# Editing a minibinder against an Exiguobacterium phosphoesterase domain

The target was a calcineurin-like phosphoesterase domain-containing protein from Exiguobacterium.

Target sequence: MKLAIISDPHGSFDDLKAVLESVRRETEHILCLGDLYECHIGKKRRNERFHEVSDVVTYDPDYEALLTFPSLRGNQEERIDEVLVVSHPVKTRIALLPEQTTLDEALFLHGHQVKWSPDWEPLVEKGKYPLVFIGHSHIPGIYRKGRSIPWEIGQPFVLKKKRYVINVGAVIFDREWCLYDTKTRTVTRMKA

Starting binder sequence: SKAEAFRDLYQRLDLDDPDQVRRVMLPVVAAGDPDVDRLLRKVLREFLGEEGDALAAEILAAR

Backbone model:
């Protein structure tokens, strides 16, 4: 099957809409790795608690209507849930987001859970799943044994070795995503 | 270099002083490395919220 892996839309209607239109030309199967929303509260204020939804996150019905695909929980969702202390549909959605998911040999997670080098390269421990797909850094890349591999936009990369970490980049600003073909074991760096 | 740019993002910035952030980061983003641009936006938004987005956009526009 062909799976479109997107990440980090951060509440951007225009960027998410453009990426979804590009994805539809390739496949119907979509997974988002998280950070669906953008918390207005930066880390500097994360110990504060808020009773007004609009102080913490923009709740836009047009954006919500785009969220028709499975998603994981990112660090933005965690922060919103921590600082917003009232009941609201946005918190209900966040509560239902899984931390991770799997498909065959692949593990999917947002990436805030893994260690990162000073150069923002993922330091993913060897685990059960040969393929690990992440976002979080907004920097698309393929990694093997902790080292980046060249990955050109639009060119299918054949995963010839056993283990890889793939960062799918971000929907916000750069409109980047990954097309994963499980039958050919290829990942394609996409840009809308 | 890219490694030096990333160290500047984490080691040299005083996030309470936007003028200092502009001063440090303007020469860093001048090389036009898109990965540095992505991290600037991410780091500033992560620490400052919406004010961080505005600051990152200003710095990137001024280069």
């Amino acid at each position: 099957m062909k799976l479109a892996i997107i990440s980090d839309p951060h509440g951007s209607f225009d960027d998410l809409k453009a990426v979804l239109e590009s994805v539809r030309r390739e496949t119907e199967h979509i997974l988002c790795l998280g950070d669906l929303y953008e918390c207005h509260i930066g880390k500097k204020r994360r110990n504060e608690r808020f009773h007004e939804v609009s102080d913490v996150v923009t709740y836009d019905p047009d954006y919500e209507a785009l969220l028709t695909f499975p998603s994981l929980r990112g660090n933005q969702e965690e922060r919103i849930d921590e600082v917003l202390v009232v009941s609201h549909p946005v918190k209900t959605r966040i509560a239902l987001l899984p931390e991770q998911t799997t498909l065959d040999e692949a593990l999917f997670l947002h990436g805030h859970q893994v260690k990162w080098s000073p150069d923002w390269e993922p330091l993913v421990e060897k685990g059960k799943y040969p393929l690990v797909f992440i976002g979080h850094s907004h920097i698309p890349g393929i990694y093997r044994k902790g080292r980046s591999i060249p990955w050109e936009i639009g060119q299918p990369f054949v995963l010839k070795k056993k283990r890889y970490v793939i960062n799918v980049g971000a929907v916000i600003f750069d409109r980047e995503w990954c097309l994963y073909d499980t039958k050919t074991r290829t990942v394609t760096r996409m840009k809308a | 270099s890219k490694a030096e740019a990333f160290r500047d993002l984490y080691q040299r910035l005083d996030l309470d002083d936007p003028d200092q952030v502009r001063r440090v980061m303007l020469p860093v983003v001048a090389a036009g490395d898109p990965d540095v641009d992505r991290l600037l936006r991410k780091v500033l938004r992560e620490f400052l919220g919406e004010e961080g987005d505005a600051l990152a956009a200003e710095i990137l526009a001024a280069r």

Every structure and every shift in binding described here came from computation, with nothing measured at the bench.

## Step 1: E46H and F47Y

We began with E46H and F47Y, neighbours on the binder's third helix, and the pair came out behind in the prediction. One edit removed a negative charge, and the other added a hydroxyl to an aromatic ring. Neither the starting binder nor the variant could be placed reliably on the target, so contacts offered no explanation. The start remained the parent sequence, the one on which the next edit was made.

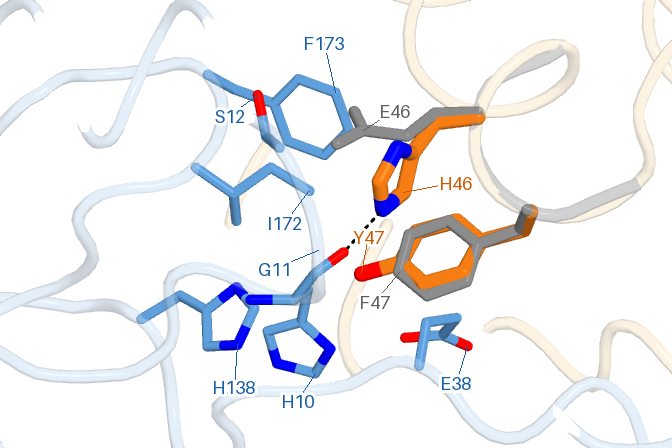
E46H and F47Y, with the old binder laid onto the new pose, old side chains in gray, new ones in orange, and target residues including His10, Glu38 and Phe173 in blue. Here and below, any dashes link polar atoms that lie close in one sampled model; only those that persist from model to model count as bonds in the text.

## Step 2: K42T

With K42T, also on the third helix, the modelled interface improved. The binder now settled into a defined position, where Thr42 made a hydrogen bond to the backbone of the target's Ser137. A short, uncharged side chain may have suited this spot better than a long, positive lysine. The variant became the parent sequence.

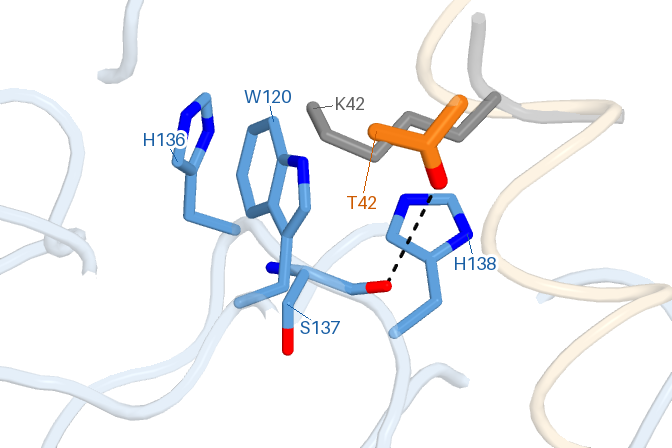
K42T beside the target's Trp120, His136, Ser137 and His138.

## Step 3: V43W

One residue along, V43W came out behind in the prediction. The binder's Val43 had only grazed the target's Trp120, and with tryptophan in its place the binder's position became uncertain again. Pairing one aromatic ring with another can look attractive, but there may have been too little room for so large a group. The valine stayed.

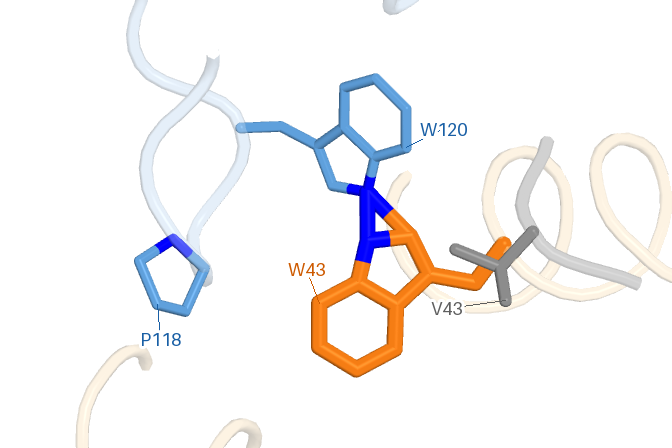
V43W with the target's Pro118 and Trp120.

## Step 4: A3R and E46D

This step combined A3R on the first helix with E46D on the third, and it came out ahead in the prediction. The binder's Ala3 had scarcely reached the target's Asp119. Arg3 lay against that residue and formed a salt bridge with the target's Glu121, bringing a positive charge to an acidic loop.

At position 46, the shorter aspartate preserved the backbone-to-backbone hydrogen bond with the target's Lys43 and the salt bridge with its Arg79. It gave up a hydrogen bond to the target's Asn75 and added a backbone hydrogen bond to Arg79. Either edit could have supplied the gain, and both entered the parent sequence.

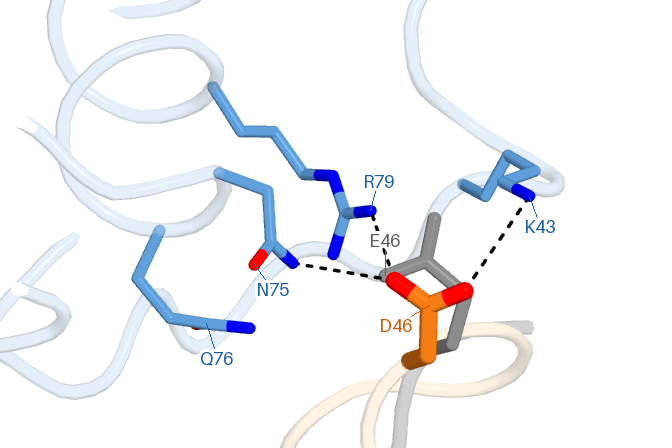
E46D among the target's Lys43, Asn75, Gln76 and Arg79.

## Step 5: T42K

When T42K put the lysine back, the modelled interface deteriorated. Threonine had bonded to the backbone of the target's Ser137, whereas lysine lay along the target's Trp120, His136 and Ser137 and bonded to the His136 backbone. Elsewhere, the binder's Arg3 reached the target's Ile139, but its Arg38 and Phe47 lost their packing against the target's Pro140 and Lys43, respectively.

So a side chain could touch more of the target and still do worse. The cost may have come from partly burying a charge, or from the packing lost elsewhere. The parent sequence kept Thr42.

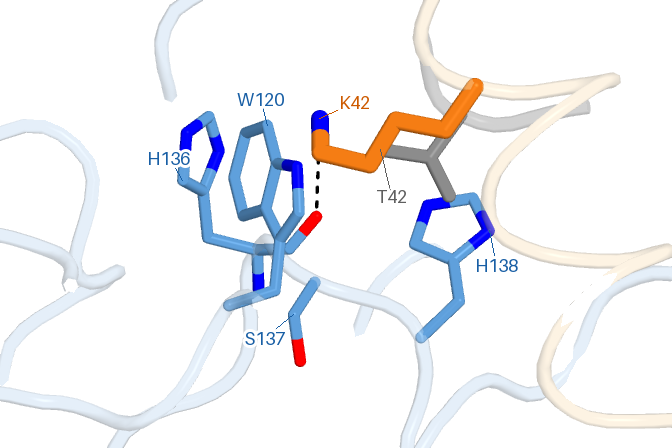
T42K with the target's Trp120 and the loop from His136 to His138.

## Step 6: V43N

V43N finished about level with the parent sequence in the prediction. The binder's Val43 had by now come to rest against the target's Trp120, which the polar asparagine only brushed. The binder's Ser1, Arg3 and Glu4 gained hydrogen bonds with the target's Asp119, while Thr42 lost its bond to the target's Ser137 and Arg38 left the target's Pro140. These shifts may have cancelled out, and the edit was not kept here.

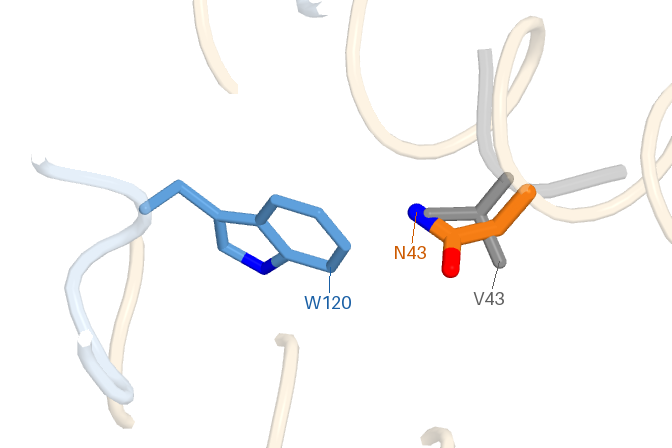
V43N next to the target's Trp120.

## Step 7: R45H

R45H, on the third helix, left the design behind in the prediction. The binder's Arg45 had leaned on the target's His10 and Glu38 and formed a salt bridge with the latter. Histidine still touched Glu38 and made hydrogen bonds to the target's Gln76 and the backbone of Cys39. Being shorter and mostly neutral, it apparently could not make up for the lost charge pair and His10 contact. Arg45 was retained.

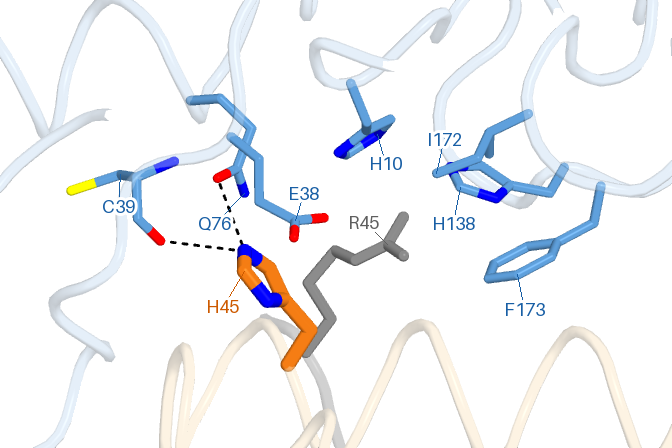
R45H amid target residues including His10, Glu38, Cys39 and Gln76.

## Step 8: R45H, D46R and F47E

Under R45H, D46R and F47E together, the modelled interface deteriorated sharply. In the parent sequence, this stretch had formed salt bridges with the target's Glu38 and Arg79 and lain against its Lys43 and Lys44, backbone bonded to backbone. The variant had no dependable placement at all. Changing the charge at each position probably spoiled that match, although the blame could not be divided among the edits. None was carried forward.

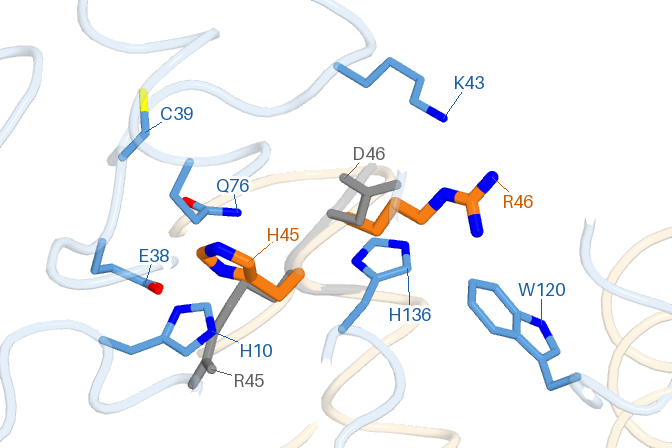
R45H and D46R, with the variant laid onto the earlier design's pose, near the target's His10, Glu38, Lys43 and Gln76.

## Step 9: D46H

D46H alone came out far behind in the prediction. The binder's Asp46 had paired with the target's Arg79 and bonded to the backbone of its Lys43, but with histidine no convincing arrangement emerged. Since both of those target residues are basic, the likeliest reading was that this position needed a negative charge. The parent sequence kept its aspartate.

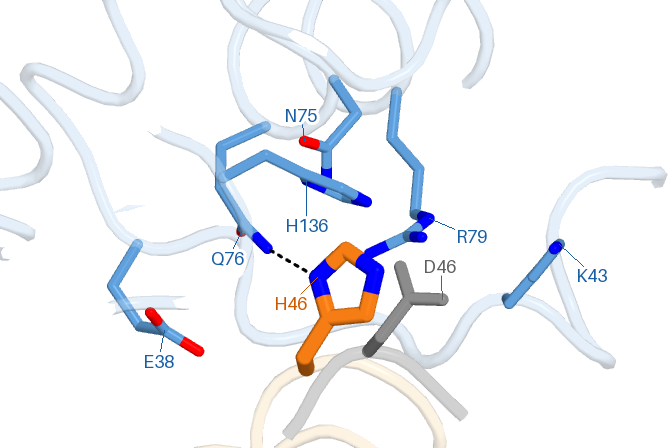
D46H with target residues including Lys43, Asn75, Gln76 and Arg79.

## Step 10: E50G

On the binder's fourth helix, E50G made the modelled interface deteriorate greatly. Glu50 had packed against the target's His40 and shared a backbone hydrogen bond with it. Glycine preserved that bond but had no side chain to pack. It also tends to destabilise helices, so the loss may have reflected a looser binder as well as a missing contact. Glu50 stayed.

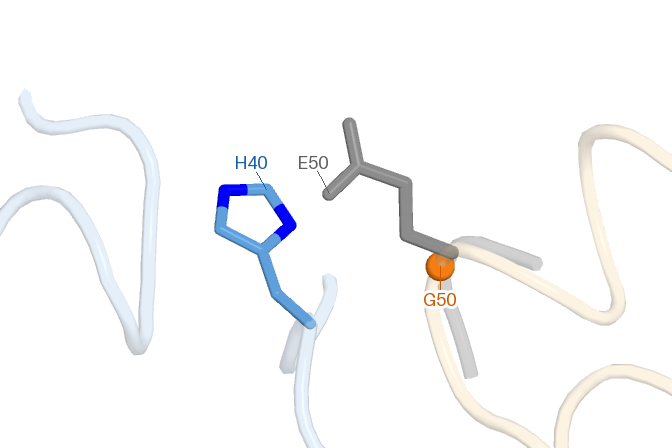
E50G beside the target's His40.

## Step 11: T42R, R45H and D46R

The combination of T42R, R45H and D46R fell far behind in the prediction. The original residues had supplied a hydrogen bond to the target's Ser137 and salt bridges to its Glu38 and Arg79. The variant could not be positioned with confidence, leaving no new contacts to interpret. An arginine at binder position 46 could well have repelled the target's Arg79, but that edit was not isolated. The parent sequence was unchanged.

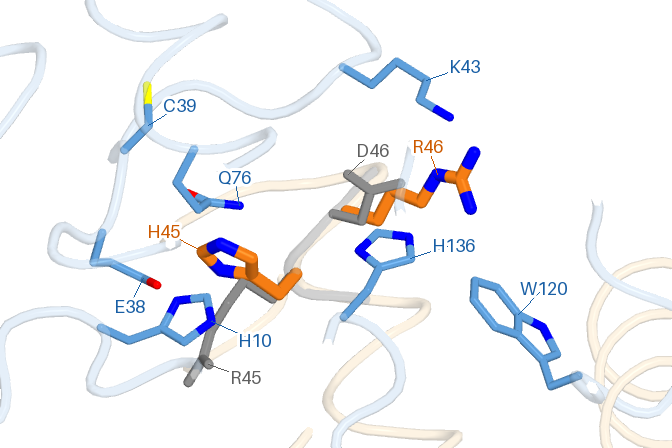
R45H and D46R in this variant, laid onto the earlier design's pose, with target residues including Glu38, Lys43, Trp120 and His136.

## Step 12: T42K, V43N and D53A

The combination of T42K, V43N and D53A came out far ahead in the prediction. Lys42 again traded threonine's hydrogen bond for one to the backbone of the target's His136, and lay against that residue, Trp120 and Ser137. Asn43 loosened the contact with the target's Trp120. On the fourth helix, Asp53 had held a negative charge close to the target's Glu38, which the neutral alanine hardly touched.

Elsewhere, the binder's Arg3 gained contacts with the target's Asp119 backbone and Ile139. Its Asp46 lost the salt bridge to the target's Arg79, and its Arg38 and Phe47 lost packing as in step 5.

On this same parent sequence, T42K alone had hurt and V43N alone had made little difference. That pointed to relief of charge repulsion by D53A, but only as an inference, since D53A was never tried alone and the edits may have cooperated. All three were carried forward.

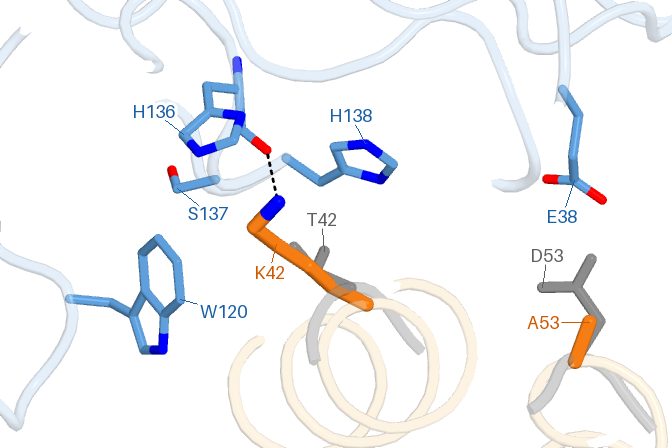
T42K and D53A with the target's Glu38, Trp120, His136, Ser137 and His138.

## Step 13: F47I

The modelled interface deteriorated markedly with F47I. Like phenylalanine, isoleucine made backbone hydrogen bonds with the target's Lys43 and Lys44 and rested on Lys44, so the local contacts did not explain the result.

Farther away, the binder's Arg3 and Arg7 lost a hydrogen bond and a salt bridge, respectively, to the target's Asp119, and its Asp35 left the target's Ile139. New contacts from binder Glu4 to target Asp119 and from binder Lys42 to target His138 evidently did not compensate. Perhaps the flat ring helped set the angle of the whole binder. Phe47 was kept.

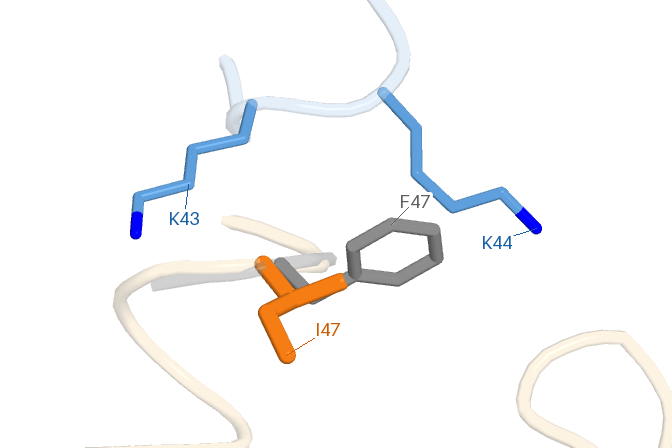
F47I against the target's Lys43 and Lys44.

## Step 14: D35Y

D35Y, early in the third helix, came out behind in the prediction. Both aspartate and tyrosine rested on the target's Ile139, and the binder's Arg38 gained packing against the target's Asp174. Nothing in those contacts accounted for the decline, and the parent sequence kept Asp35.

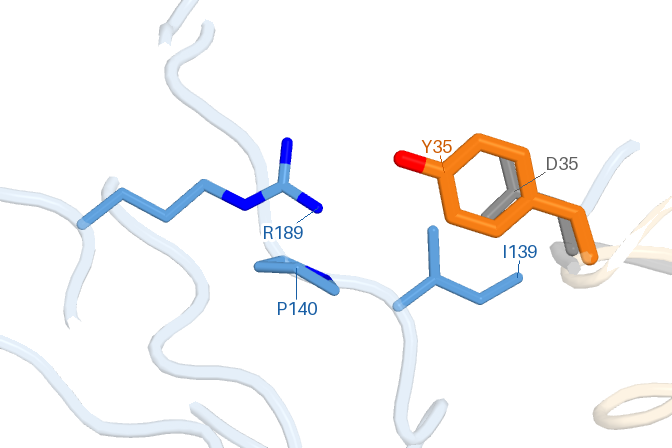
D35Y near the target's Ile139, Pro140 and Arg189.

## Step 15: R7I and A53L

R7I and A53L together left the modelled interface about as good as before. On the first helix, Ile7 maintained arginine's packing against the target's Pro118 but lost the salt bridge to its Asp119. Where Ala53 had only skimmed the target's Glu38, leucine reached the target's Phe173, and the binder's Glu50 gained a hydrogen bond to the target's His40. The new contacts may have offset the lost charge pair. Neither edit was adopted.

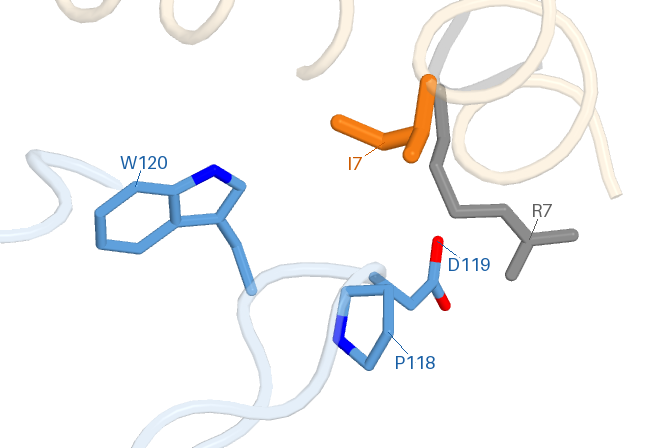
R7I beside the target's Pro118, Asp119 and Trp120.

## Step 16: L48I

With L48I, at the end of the third helix, the design fell behind in the prediction. Leucine had lightly touched the target's Gly42 and Lys44, and isoleucine was just as loosely associated with its His40 and Gly42. Such faint contacts explained little. Isoleucine branches closer to the backbone and may have fitted the binder's own helix less well. Leu48 remained.

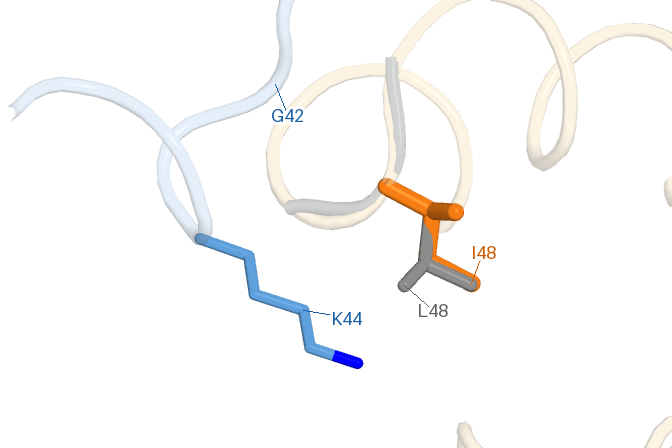
L48I with the target's Gly42 and Lys44.

## Step 17: K42I

K42I improved the modelled interface. Lysine's packing and hydrogen bond with the target's His136 disappeared, while isoleucine stayed against the target's Trp120 and Ser137 and also met His138. A compact hydrophobic group could plausibly sit among these rings without the cost of pulling a charge out of water, which agreed with threonine's earlier advantage over lysine. Ile42 joined the parent sequence.

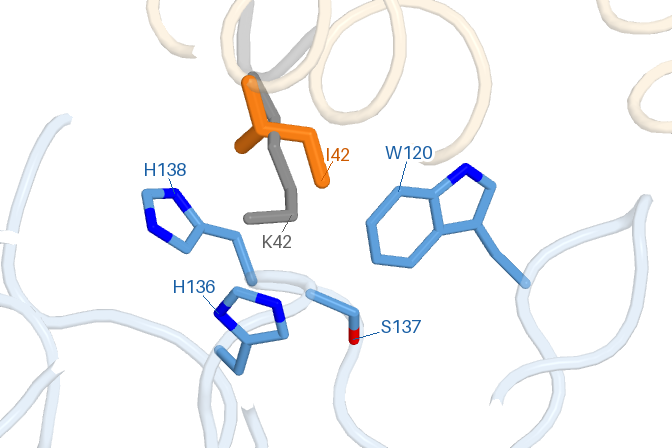
K42I among the target's Trp120, His136, Ser137 and His138.

## Step 18: I42R

At the same position, I42R came out far behind in the prediction. Arginine kept all of isoleucine's packing partners, added the target's His136, and hydrogen-bonded to both its backbone and its side chain. Meanwhile, the binder's Arg45 lost its packing against the target's His10. The extra bonds apparently could not pay for fitting a long, charged group into this site and disturbing a neighbour. Ile42 stayed.

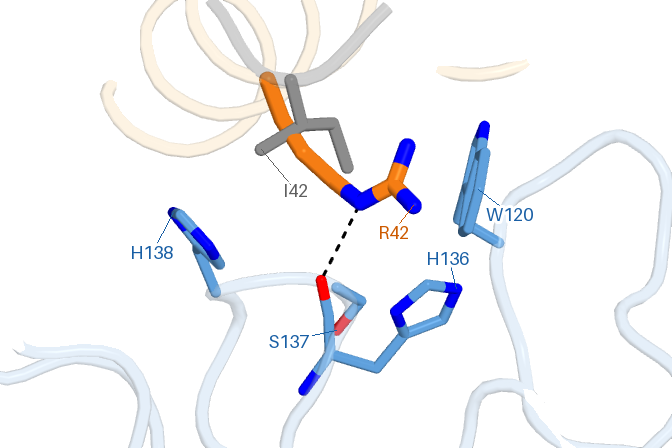
I42R alongside the target's Trp120, His136, Ser137 and His138.

## The final design and what this target wants

The best design of the series was the one from step 17, which differed from the start by A3R, K42I, V43N, E46D and D53A. It came out far ahead of the start in the prediction, and its interface was modelled with confidence.

Final binder sequence: SKREAFRDLYQRLDLDDPDQVRRVMLPVVAAGDPDVDRLLRINLRDFLGEEGAALAAEILAAR

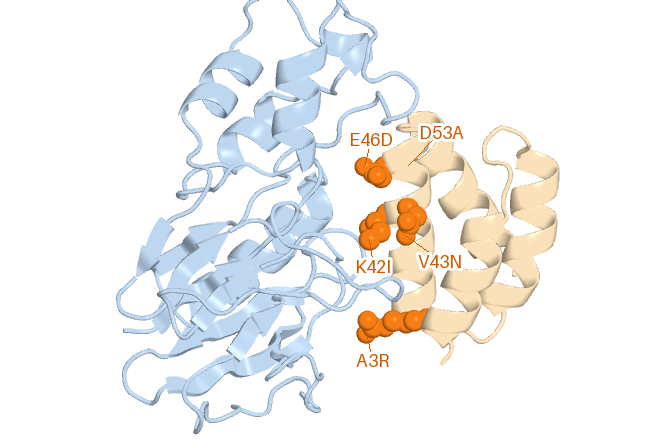
The whole final complex, with the target in pale blue, the binder in pale orange and the side chains that differ from the start as orange spheres.

The binder's third helix carried most of the interface. At position 42, the predictions favored a compact, uncharged side chain, with isoleucine lying against the target's Trp120, Ser137 and His138. They favored arginine at 45 for the target's His10 and Glu38, an acid at 46 near its Lys43 and Arg79, and phenylalanine at 47 against its Lys44. In the final model, Asp46 made its salt bridge with the target's Lys43. Earlier in that helix, Arg38 paired with the target's Asp174 and Glu176, Leu39 rested on its Trp120 and Ile139, and Arg41 on its Phe173, though these binder positions were never varied.

On the fourth helix, the predictions strongly favored glutamate over glycine at 50, against the target's His40. A neutral residue at 53, near the target's Glu38, also appeared helpful, as did arginine at 3 on the first helix, near the target's Asp119. The evidence for both came only from combined edits.

The predictions argued against histidine at binder positions 45 or 46, tryptophan at 43, tyrosine at 35 and isoleucine at 47 or 48. They also disfavored long, positive side chains at 42, where a suitable size and charge seemed to matter more than extra contacts.